Target, a bacterial aminoacyl-tRNA synthetase class I anticodon-binding domain-containing protein: MPLSELLPFVKGELKREKLWREEYEPELRAVTETISSTADVGPGERPANIAIDLPEHGSHDWFVHTIDLIRQRFFTLKDFSGQGRAYFSEDFDFDGAAVEKNLRKFPELQQWLPELAARFEAEFADTGTGQNHLRERVVSSFTEENIEAVVKAFTEEKGTKLGVIMNGARTMLTGVSVGPSMLSVFEIIGLEKTITRLKSHVAWTS

Starting minibinder: PSMLDMIVDWFDRLMERYARGEVTRAEAARELGAYFDRLVAQVPPYSKAARDLRNIERIALKILLEAPQ

This is the structural model for those sequences.
């Protein structure tokens, strides 16, 4: 099924499960003549009079990309609200087999994954220091290539295998043991939610 | 030069005009939006390239909003 034909059905499933968000809707991008509101826009937000929201994730473009990425592992529409719930909600279940295989088997991860979250925060959090160095900010943004460099360095520092860190992180972030490339998963879930989920105690007590 | 090199050069010139008071913050934000709309139109819809461009736009907009007049 072509992606464009699938999207309305996924929207229907997400609405039934109360996971649909208004920012997933297609929007016409507009540049407006109204120029007086830019002083009121906080960091990471567009000027209100531009009428364009470019969030780090959760936009229509993000939604389409996320569905195209995760659908490769799914067979039914209910998979998007089941196995895929973590992409659309902070309230998702942890598969017991995944927790056992990827987390409890490696008890060091209980300390290491919060440390990885701290490392991501240190490397990727934007402090808003007012520098006009676009290149530097782009090369330090939370993207697949930059994430890979940090995770590889962290893995080497801990003296463990990349797969141990990646499978643990996947289970913390999605509640399941399978899915698309973990670098893509980090990127589409985003920095803030990745940090929160890596630090969570829920998977360890479930 | 890479796409990022071209974007950085363009943005640096916009910020120079902004710093000299030749454009207001809102005018600069409008030019930035229009510039990235043209770039995004040149790549496949919903592609990683389009998402990467919008990420760069978001960062550039943040720099502009942080900058003093």
């Amino acid at each position: 099924m072509p992606l464009s034909e699938l999207l309305p059905f996924v929207k229907g499933e997400l609405k039934r499960e109360k996971l649909w968000r208004e920012e997933y809707e297609p929007e016409l991008r507009a540049v407006t003549e109204t120029i007086s509101s830019t002083a009121d826009v906080g960091p990471g937000e567009r000027p209100a009079n531009i009428a364009i929201d470019l969030p780090e994730h959760g936009s229509h473009d993000w939604f389409v990309h996320t569905i195209d990425l995760i659908r490769q592992r799914f067979f039914t529409l209910k998979d998007f609200s089941g196995q895929g719930r973590a992409y659309f909600s902070e309230d998702f279940d942890f598969d017991g087999a995944a927790v056992e295989k990827n987390l409890r088997k490696f008890p060091e991860l209980q300390q290491w994954l919060p440390e990885l979250a701290a490392r991501f925060e240190a490397e990727f959090a934007d402090t808003g220091t007012g520098q006009n160095h676009l290149r530097e900010r782009v090369v330090s943004s939370f993207t697949e290539e930059n994430i890979e460099a940090v995770v590889k360095a962290f893995t080497e520092e801990k003296g463990t295998k990349l797969g141990v860190i990646m499978n643990g992180a996947r289970t913390m972030l999605t509640g399941v043991s399978v899915g698309p490339s973990m670098l893509s998963v980090f990127e589409i879930i985003g920095l803030e939610k990745t940090i929160t989920r890596l630090k969570s105690h829920v998977a360890w007590t479930s | 030069p890479s796409m990022l090199d071209m974007i950085v050069d363009w943005f640096d010139r916009l910020m120079e005009r902004y710093a000299r008071g030749e454009v207001t913050r809102a005018e600069a934000a409008r030019e930035l939006g229009a510039y990235f709309d043209r770039l995004v139109a040149q790549v496949p819809p919903y592609s990683k390239a389009a998402r990467d461009l919008r990420n760069i736009e978001r960062i550039a907009l943040k720099i502009l909003l942080e900058a003093p007049q």

All structures here are computer models, and all binding effects are predicted from them rather than measured.

## Mutant 1

Q: Would ordering the starting design with D5I, A34K, I56M and L61Y give me a better binder?

A: No, the prediction is an equivalent binder. The binder shifts, and on its third helix Y61 gains contact with target I52 and L54, while M56 keeps target V138 but loses L134. On the first helix, I5 gives up a salt bridge to target R135; binder K34 finds no partner. Gains and losses may cancel. The starting design remains the template, meaning the best design so far.

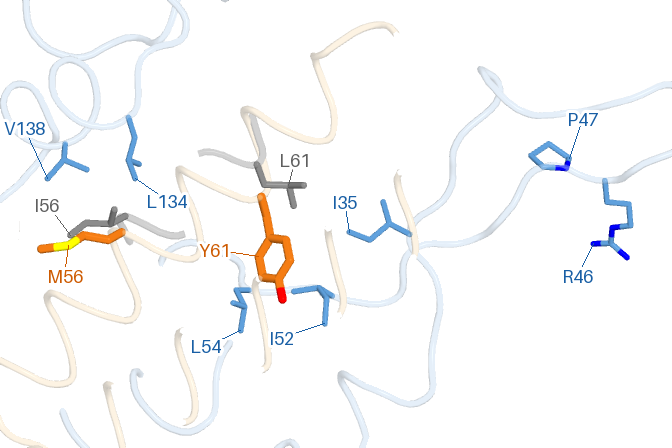
L61Y and I56M near target I52, L54, L134 and V138, with old side chains gray, new ones orange and target residues blue. The close-ups each come from a single predicted structure, whose polar contacts are dashed; the discussion ignores those that don't recur across predictions.

## Mutant 2

Q: Is the R30V, K48Q mutant predicted to be a poorer binder than the template?

A: No, an equivalent one. V30, on the binder's second helix, only grazes target T32 and S36, where arginine had no steady partner. Neutral Q48 loses the salt bridge to target E187, which therefore seems dispensable. Neither replacement is kept.

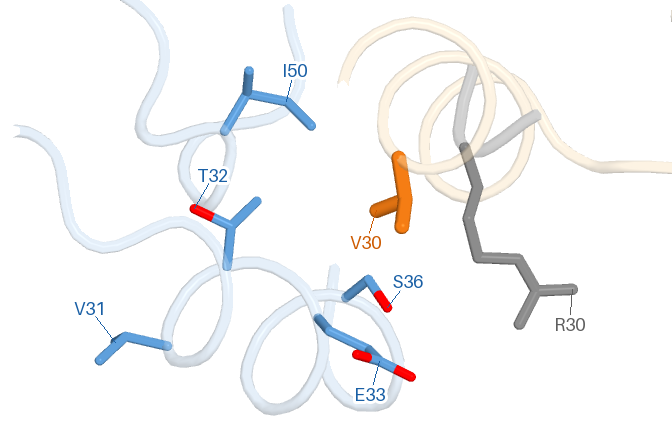
R30V beside target T32 and S36.

## Mutant 3

Q: Can a mutant with F11W, R30V, N55S and E66L out-bind the template?

A: No, it is predicted to fall far short. No reliable bound arrangement emerges, so only the old contacts offer clues. Binder F11 rested against target L134, N55 hydrogen-bonded to target S141, and E66 paired with target R137. Tryptophan is bulkier, serine shorter and leucine uncharged, so any could be responsible. R30V, tolerated earlier, is a weaker suspect.

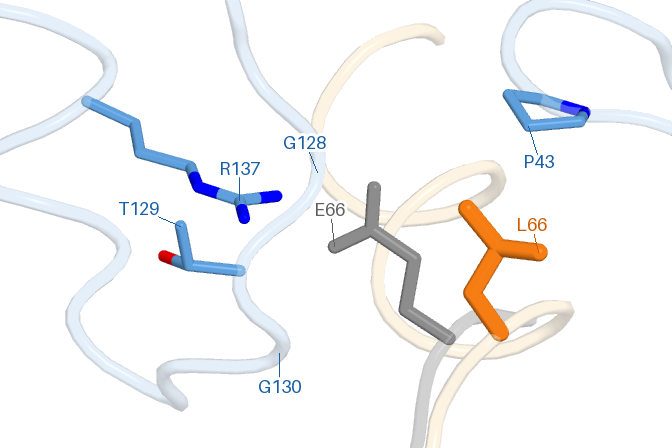
E66L near target G128 and R137, with the mutant laid onto the template's pose.

## Mutant 4

Q: So if I introduce M15N and R58M, does predicted binding go down?

A: No, it holds steady. Binder position 15 has no lasting contact either way. Binder R58 lay against target L54 and hydrogen-bonded to the backbone of P55, whereas methionine merely brushes both. As the binder moves, its R54 gains a salt bridge to target D61, perhaps compensating. The template stands.

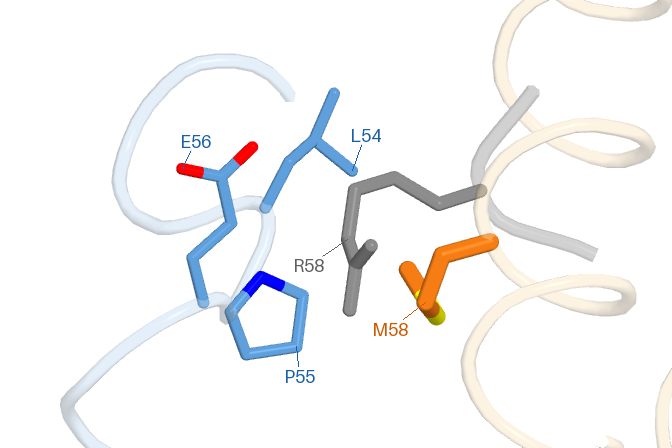
R58M beside target L54, P55 and E56.

## Mutant 5

Q: Would ordering A26G, G33P, I56Q and L61D get me a better binder?

A: No, the modelled binding is about the same, so the template stays. In a shifted pose, binder G26 loses alanine's contact with target I35 and T38, and Q56 retains target V138 but not L134. Binder P33 loses a faint touch on target R29, and D61, like the leucine before it, has no steady partner. The contacts do not explain why these losses cost so little.

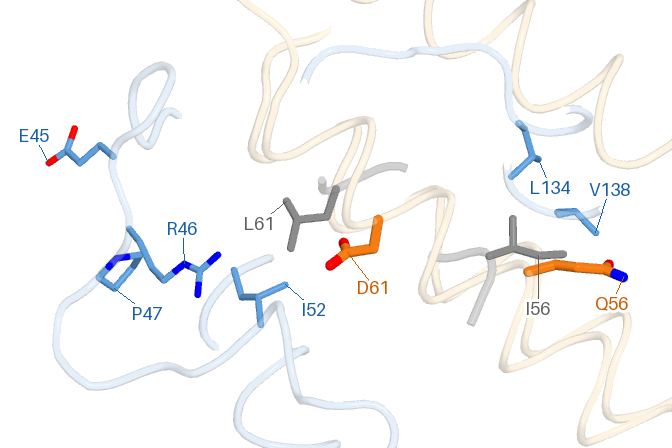
L61D and I56Q with target R46, I52, L134 and V138.

## Mutant 6

Q: Is the T24R, R25E, R51E, E66A mutant a poorer binder than the template?

A: Yes, it is predicted to be far poorer. Binder R51 met target H65 and paired with E187; glutamate instead reaches target T143 and puts like charge near E187. Binder A66 loses the bridge to target R137, E25 loses a light touch on target T38, and loop position 24 remains unengaged.

The binder shifts, gaining hydrogen bonds to target S141 and the V139 backbone but losing contacts through its own L4, D37 and Y46. Disrupted charge pairing is a plausible cause.

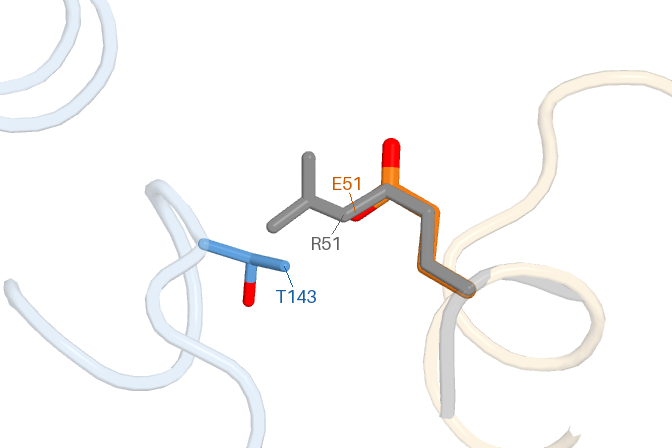
R51E near target T143, with the old binder laid onto the new pose.

## Mutant 7

Q: Can the I59E, L65A mutant out-bind the template?

A: No, the prediction is a tie, and neither is kept. Binder I59 nestled against target L134, R137 and V138. Glutamate gives up the two hydrophobic partners but forms a salt bridge with R137, while binder E66 loses its own and K62 leans against that arginine. The bridge seems to change hands rather than add anything. Binder position 65 has no steady contact either way.

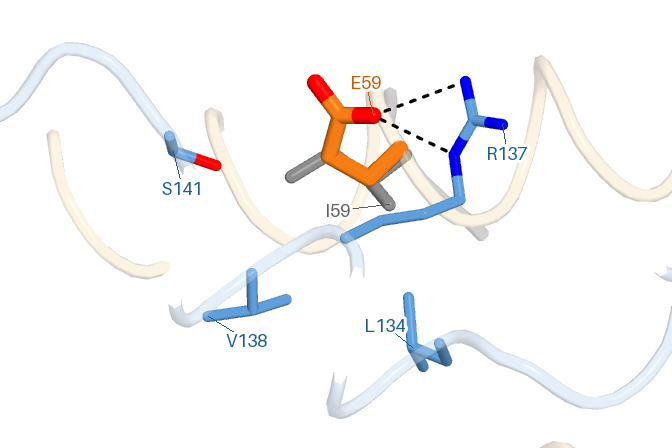
I59E among target L134, R137, V138 and S141.

## Mutant 8

Q: So if I introduce D5I, V8I, T24S and R58Y, does binding go down?

A: Yes, predicted binding drops. Binder I5 loses the bridge to target R135, and I8 keeps R135 but leaves target L134. Binder Y58 trades target L54 and the P55 hydrogen bond for I52, while S24 stays unengaged. The pose moves, and binder E57 parts from target R29. D5I and another replacement of R58 each appeared in ties, so the losses may matter only together.

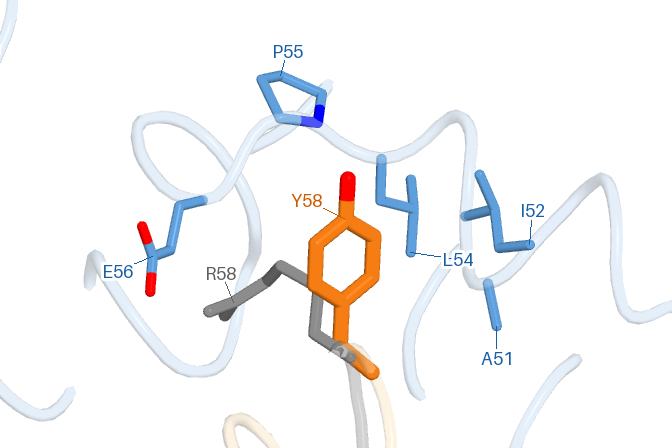
R58Y near target I52, L54 and P55.

## Mutant 9

Q: Would ordering R54K, N55H, I63V and L65F give me a better binder than I have now?

A: Yes, a better binder is predicted. All four sit on the binder's third helix. Its R54 lay beside the like-charged target R29; in the shifted pose, K54 forms a salt bridge with target D61. Binder H55 keeps the hydrogen bond to target S141 and adds one to E56. The smaller V63 holds target R137 but loses L134, and F65 skims the target loop at P43, G44 and P47. Binder Y46 also gains a hydrogen bond to target H60.

Better polar pairing may explain the gain, though no replacement is isolated. This mutant becomes the template.

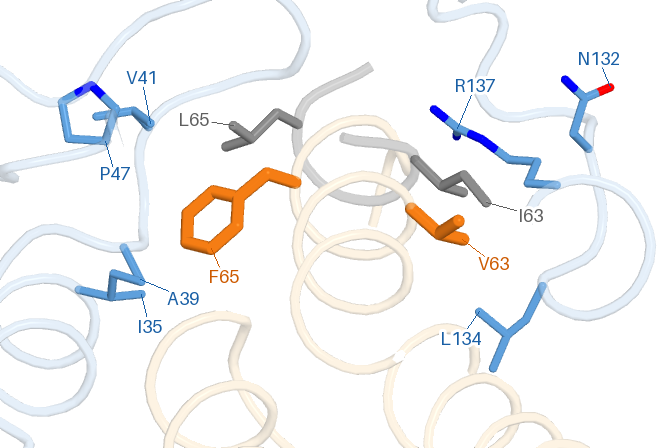
L65F and I63V with target P47, N132, L134 and R137.

## Mutant 10

Q: Is the L4I, K54Y, K62L, E66M mutant a poorer binder than the new template?

A: Yes, far poorer by prediction, and the model cannot place it with confidence. Tyrosine and methionine cannot reproduce the salt bridges from binder K54 to target D61 and from binder E66 to target R137, a likely cost. Binder L4 touched target V138, and K62 only grazed target D126 and R137; the effects of replacing them cannot be separated out.

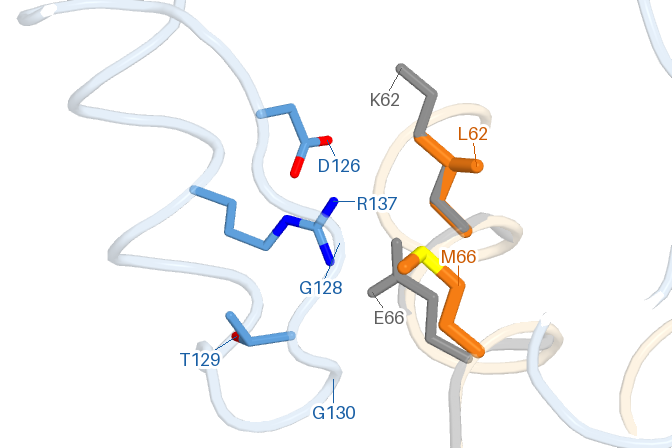
E66M and K62L near target D126, G128 and R137, with the mutant laid onto the template's pose.

## Mutant 11

Q: Can the R25K, R51Y mutant out-bind the template?

A: No, it is predicted to tie. Binder K25 loses arginine's hydrogen bond to the backbone of target V41. The broad ring of binder Y51 keeps target H65 and adds D61 and W62. Elsewhere, binder K48 pairs with target E187, while Y46 loses its hydrogen bond to target H60. The trade appears even, and the template is unchanged.

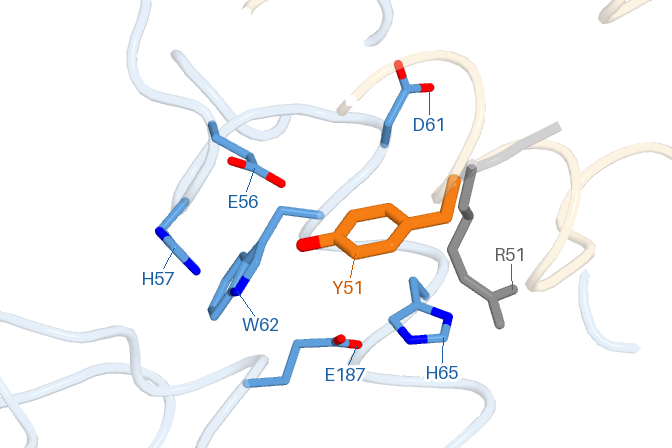
R51Y beside target D61, W62 and H65.

## Mutant 12

Q: So if I introduce G33A and E57Q, does binding go down?

A: No, predicted binding goes up. Binder G33 was only just in reach of target R29; alanine sets a methyl group against target T32, and generally stabilizes a helix better than glycine. Binder Q57 gives up the bridge to target R29 and lightly touches V31, while K62 ends up near the like-charged target R46. Those last changes hardly explain a gain, so alanine is a plausible but unproven source. Both replacements join the template.

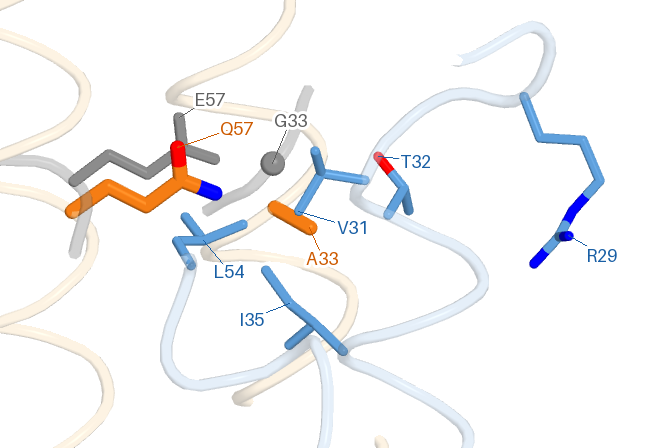
E57Q and G33A near target R29, V31 and T32.

## Mutant 13

Q: Would ordering A34N and E66P give me a better binder?

A: No, a much worse one is predicted, with no trustworthy pose. Binder A34 had only slight contact with target T32, but E66 lay against target G128 and paired with R137. Proline removes that charge and may distort the end of the third helix, making it the likelier culprit.

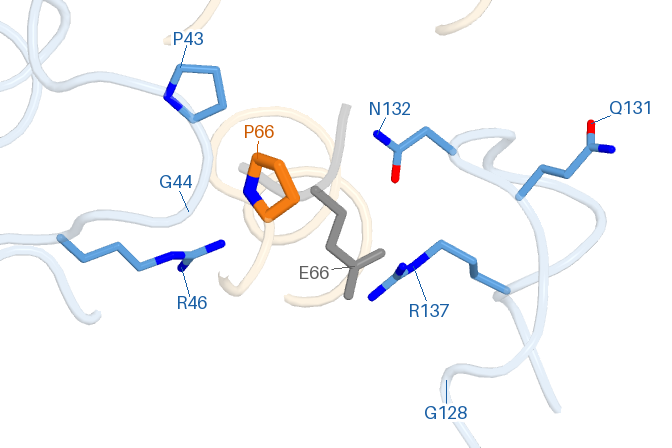
E66P near target G128, N132 and R137.

## Mutant 14

Q: Is the R25E, A29L, R51F, A60L mutant a poorer binder than the template?

A: Yes, it is expected to be far poorer, and its placement is uncertain. Binder R25 donated a hydrogen bond to the target V41 backbone, which glutamate cannot do, and touched target P43. Binder A29 and A60 sat against target I35 and L134 respectively, where leucines may not fit. Binder R51 met target H65, but tyrosine was tolerated in its place, so phenylalanine is less suspect.

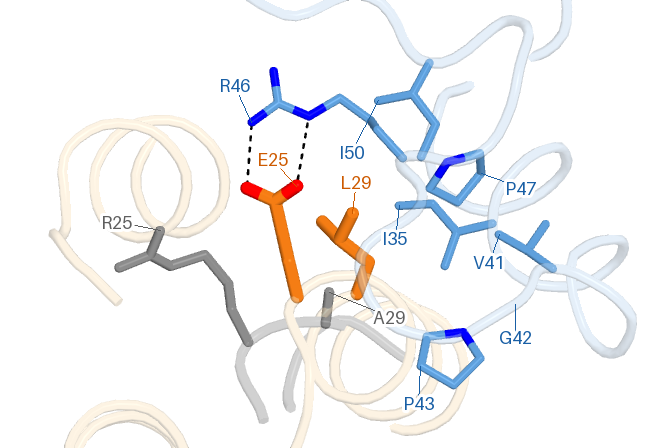
R25E and A29L near target I35, V41 and P43.

## Mutant 15

Q: Can a mutant with D37E, K54T, A60P and L61F out-bind the template?

A: No, it falls far short in the prediction, without settling into a credible complex. Threonine removes binder K54's bridge to target D61. Proline may kink the third helix where A60 met target L134, and phenylalanine could crowd target I35 and I52, against which binder L61 now sits. Binder D37 only brushed target T32.

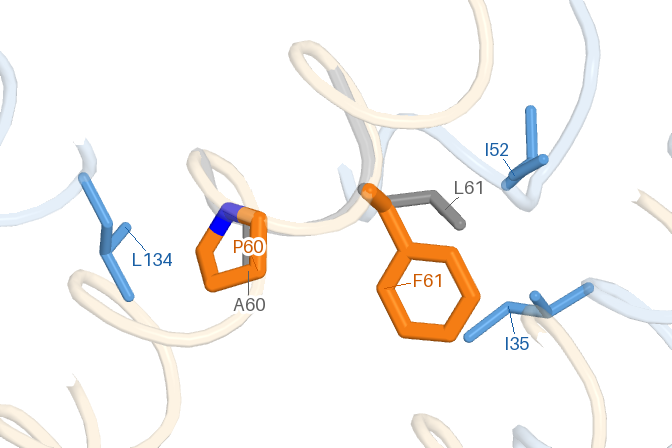
L61F and A60P near target I35, I52 and L134, with the mutant laid onto the template's pose.

## Mutant 16

Q: So if I introduce D5N, K54G, R58A and A60G, does binding go down?

A: Yes, the computed binding drops sharply. Binder N5 keeps a hydrogen bond to target R135 in place of the salt bridge. Binder G54 loses target D61 and A58 loses target E56, both now skimming target R46, while G60 scarcely reaches target L134. The binder slides, and its R25 and Y46 lose their hydrogen bonds. Shrinking these side chains probably strips away contact, and glycines may loosen the helix.

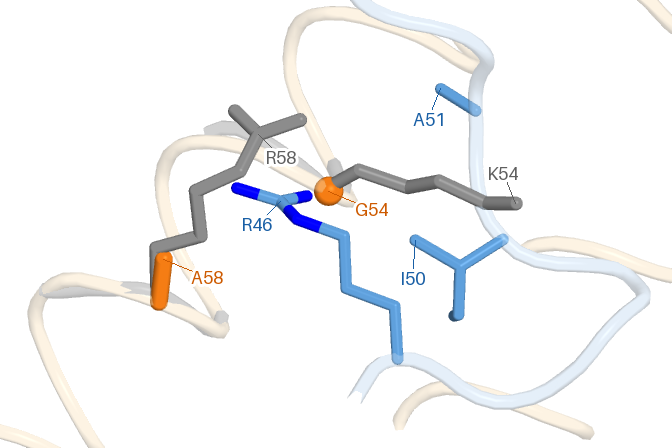
R58A and K54G near target R46 and I50, with the old binder laid onto the new pose.

## Mutant 17

Q: Would ordering Y46R, K54E, Q57M and V63A give me a better binder?

A: No, the prediction is a far worse binder. Binder E54 turns attraction to target D61 into likely repulsion. In the binder's loop, Y46 hydrogen-bonded to target H60 and lay against it and V64; arginine only grazes target L3 and V64. Binder A63 keeps target R137 but loses N132, and M57 swaps a faint touch on target V31 for one on T32.

The pose shifts and binder F65 loses its backbone hydrogen bond to target G44. New contacts, including binder K62's bridge to target D126, apparently cannot compensate.

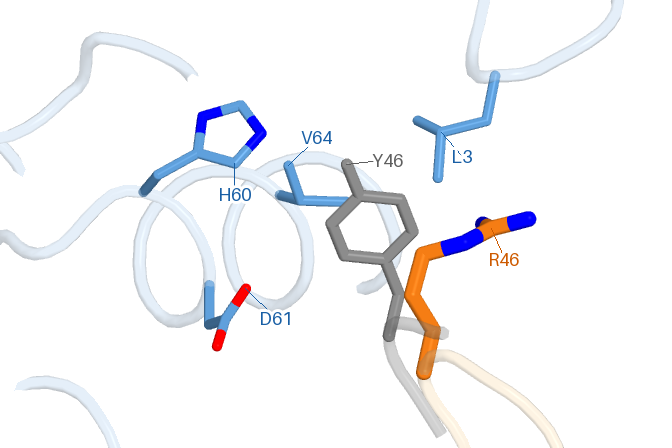
Y46R near target L3, H60 and V64.

## What this target wants

The best design is mutant 12, carrying G33A, R54K, N55H, E57Q, I63V and L65F. It is predicted to bind far better than the start, with a confidently modelled interface.

Final sequence: PSMLDMIVDWFDRLMERYARGEVTRAEAARELAAYFDRLVAQVPPYSKAARDLKHIQRIALKVLFEAPQ

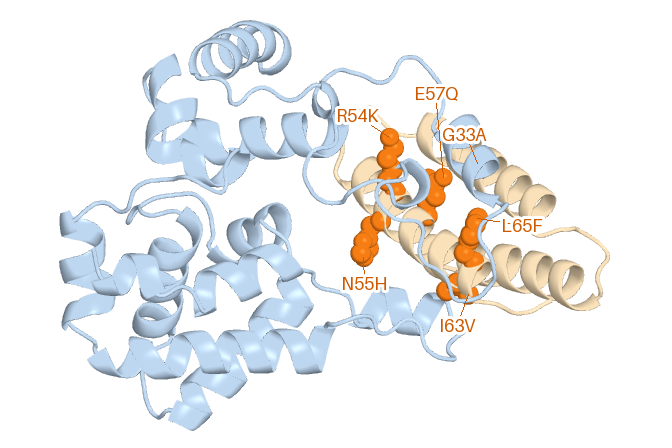
The whole final complex, with the target pale blue, the binder pale orange and side chains that differ from the start as orange spheres.

The predictions favor hydrophobic side chains at binder positions 4, 8, 11, 56 and 59 over the target's L134 and V138 patch, though 56 and 59 each tolerated a polar replacement. They favor small alanines at binder 29, 33 and 60, facing target I35, T32 and L134. Binder L61 and F65 cover target I52 and nearby helix residues, and V63 meets target N132 and R137.

Around this core, they favor lysine at binder 54 for target D61 and glutamate at 66 for target R137. Binder D5 pairs with target R135 but seems less essential. Hydrogen bonds come from binder R25, Y46 and H55, reaching the target's V41 backbone, H60 and S141.

The changes to avoid are removing the charge at binder 54 or 66, placing glutamate at 25 or 51, and putting leucine, proline or glycine at 60. Every mutant with one of these is predicted to be far worse, though each carried other replacements, so no single cause is established.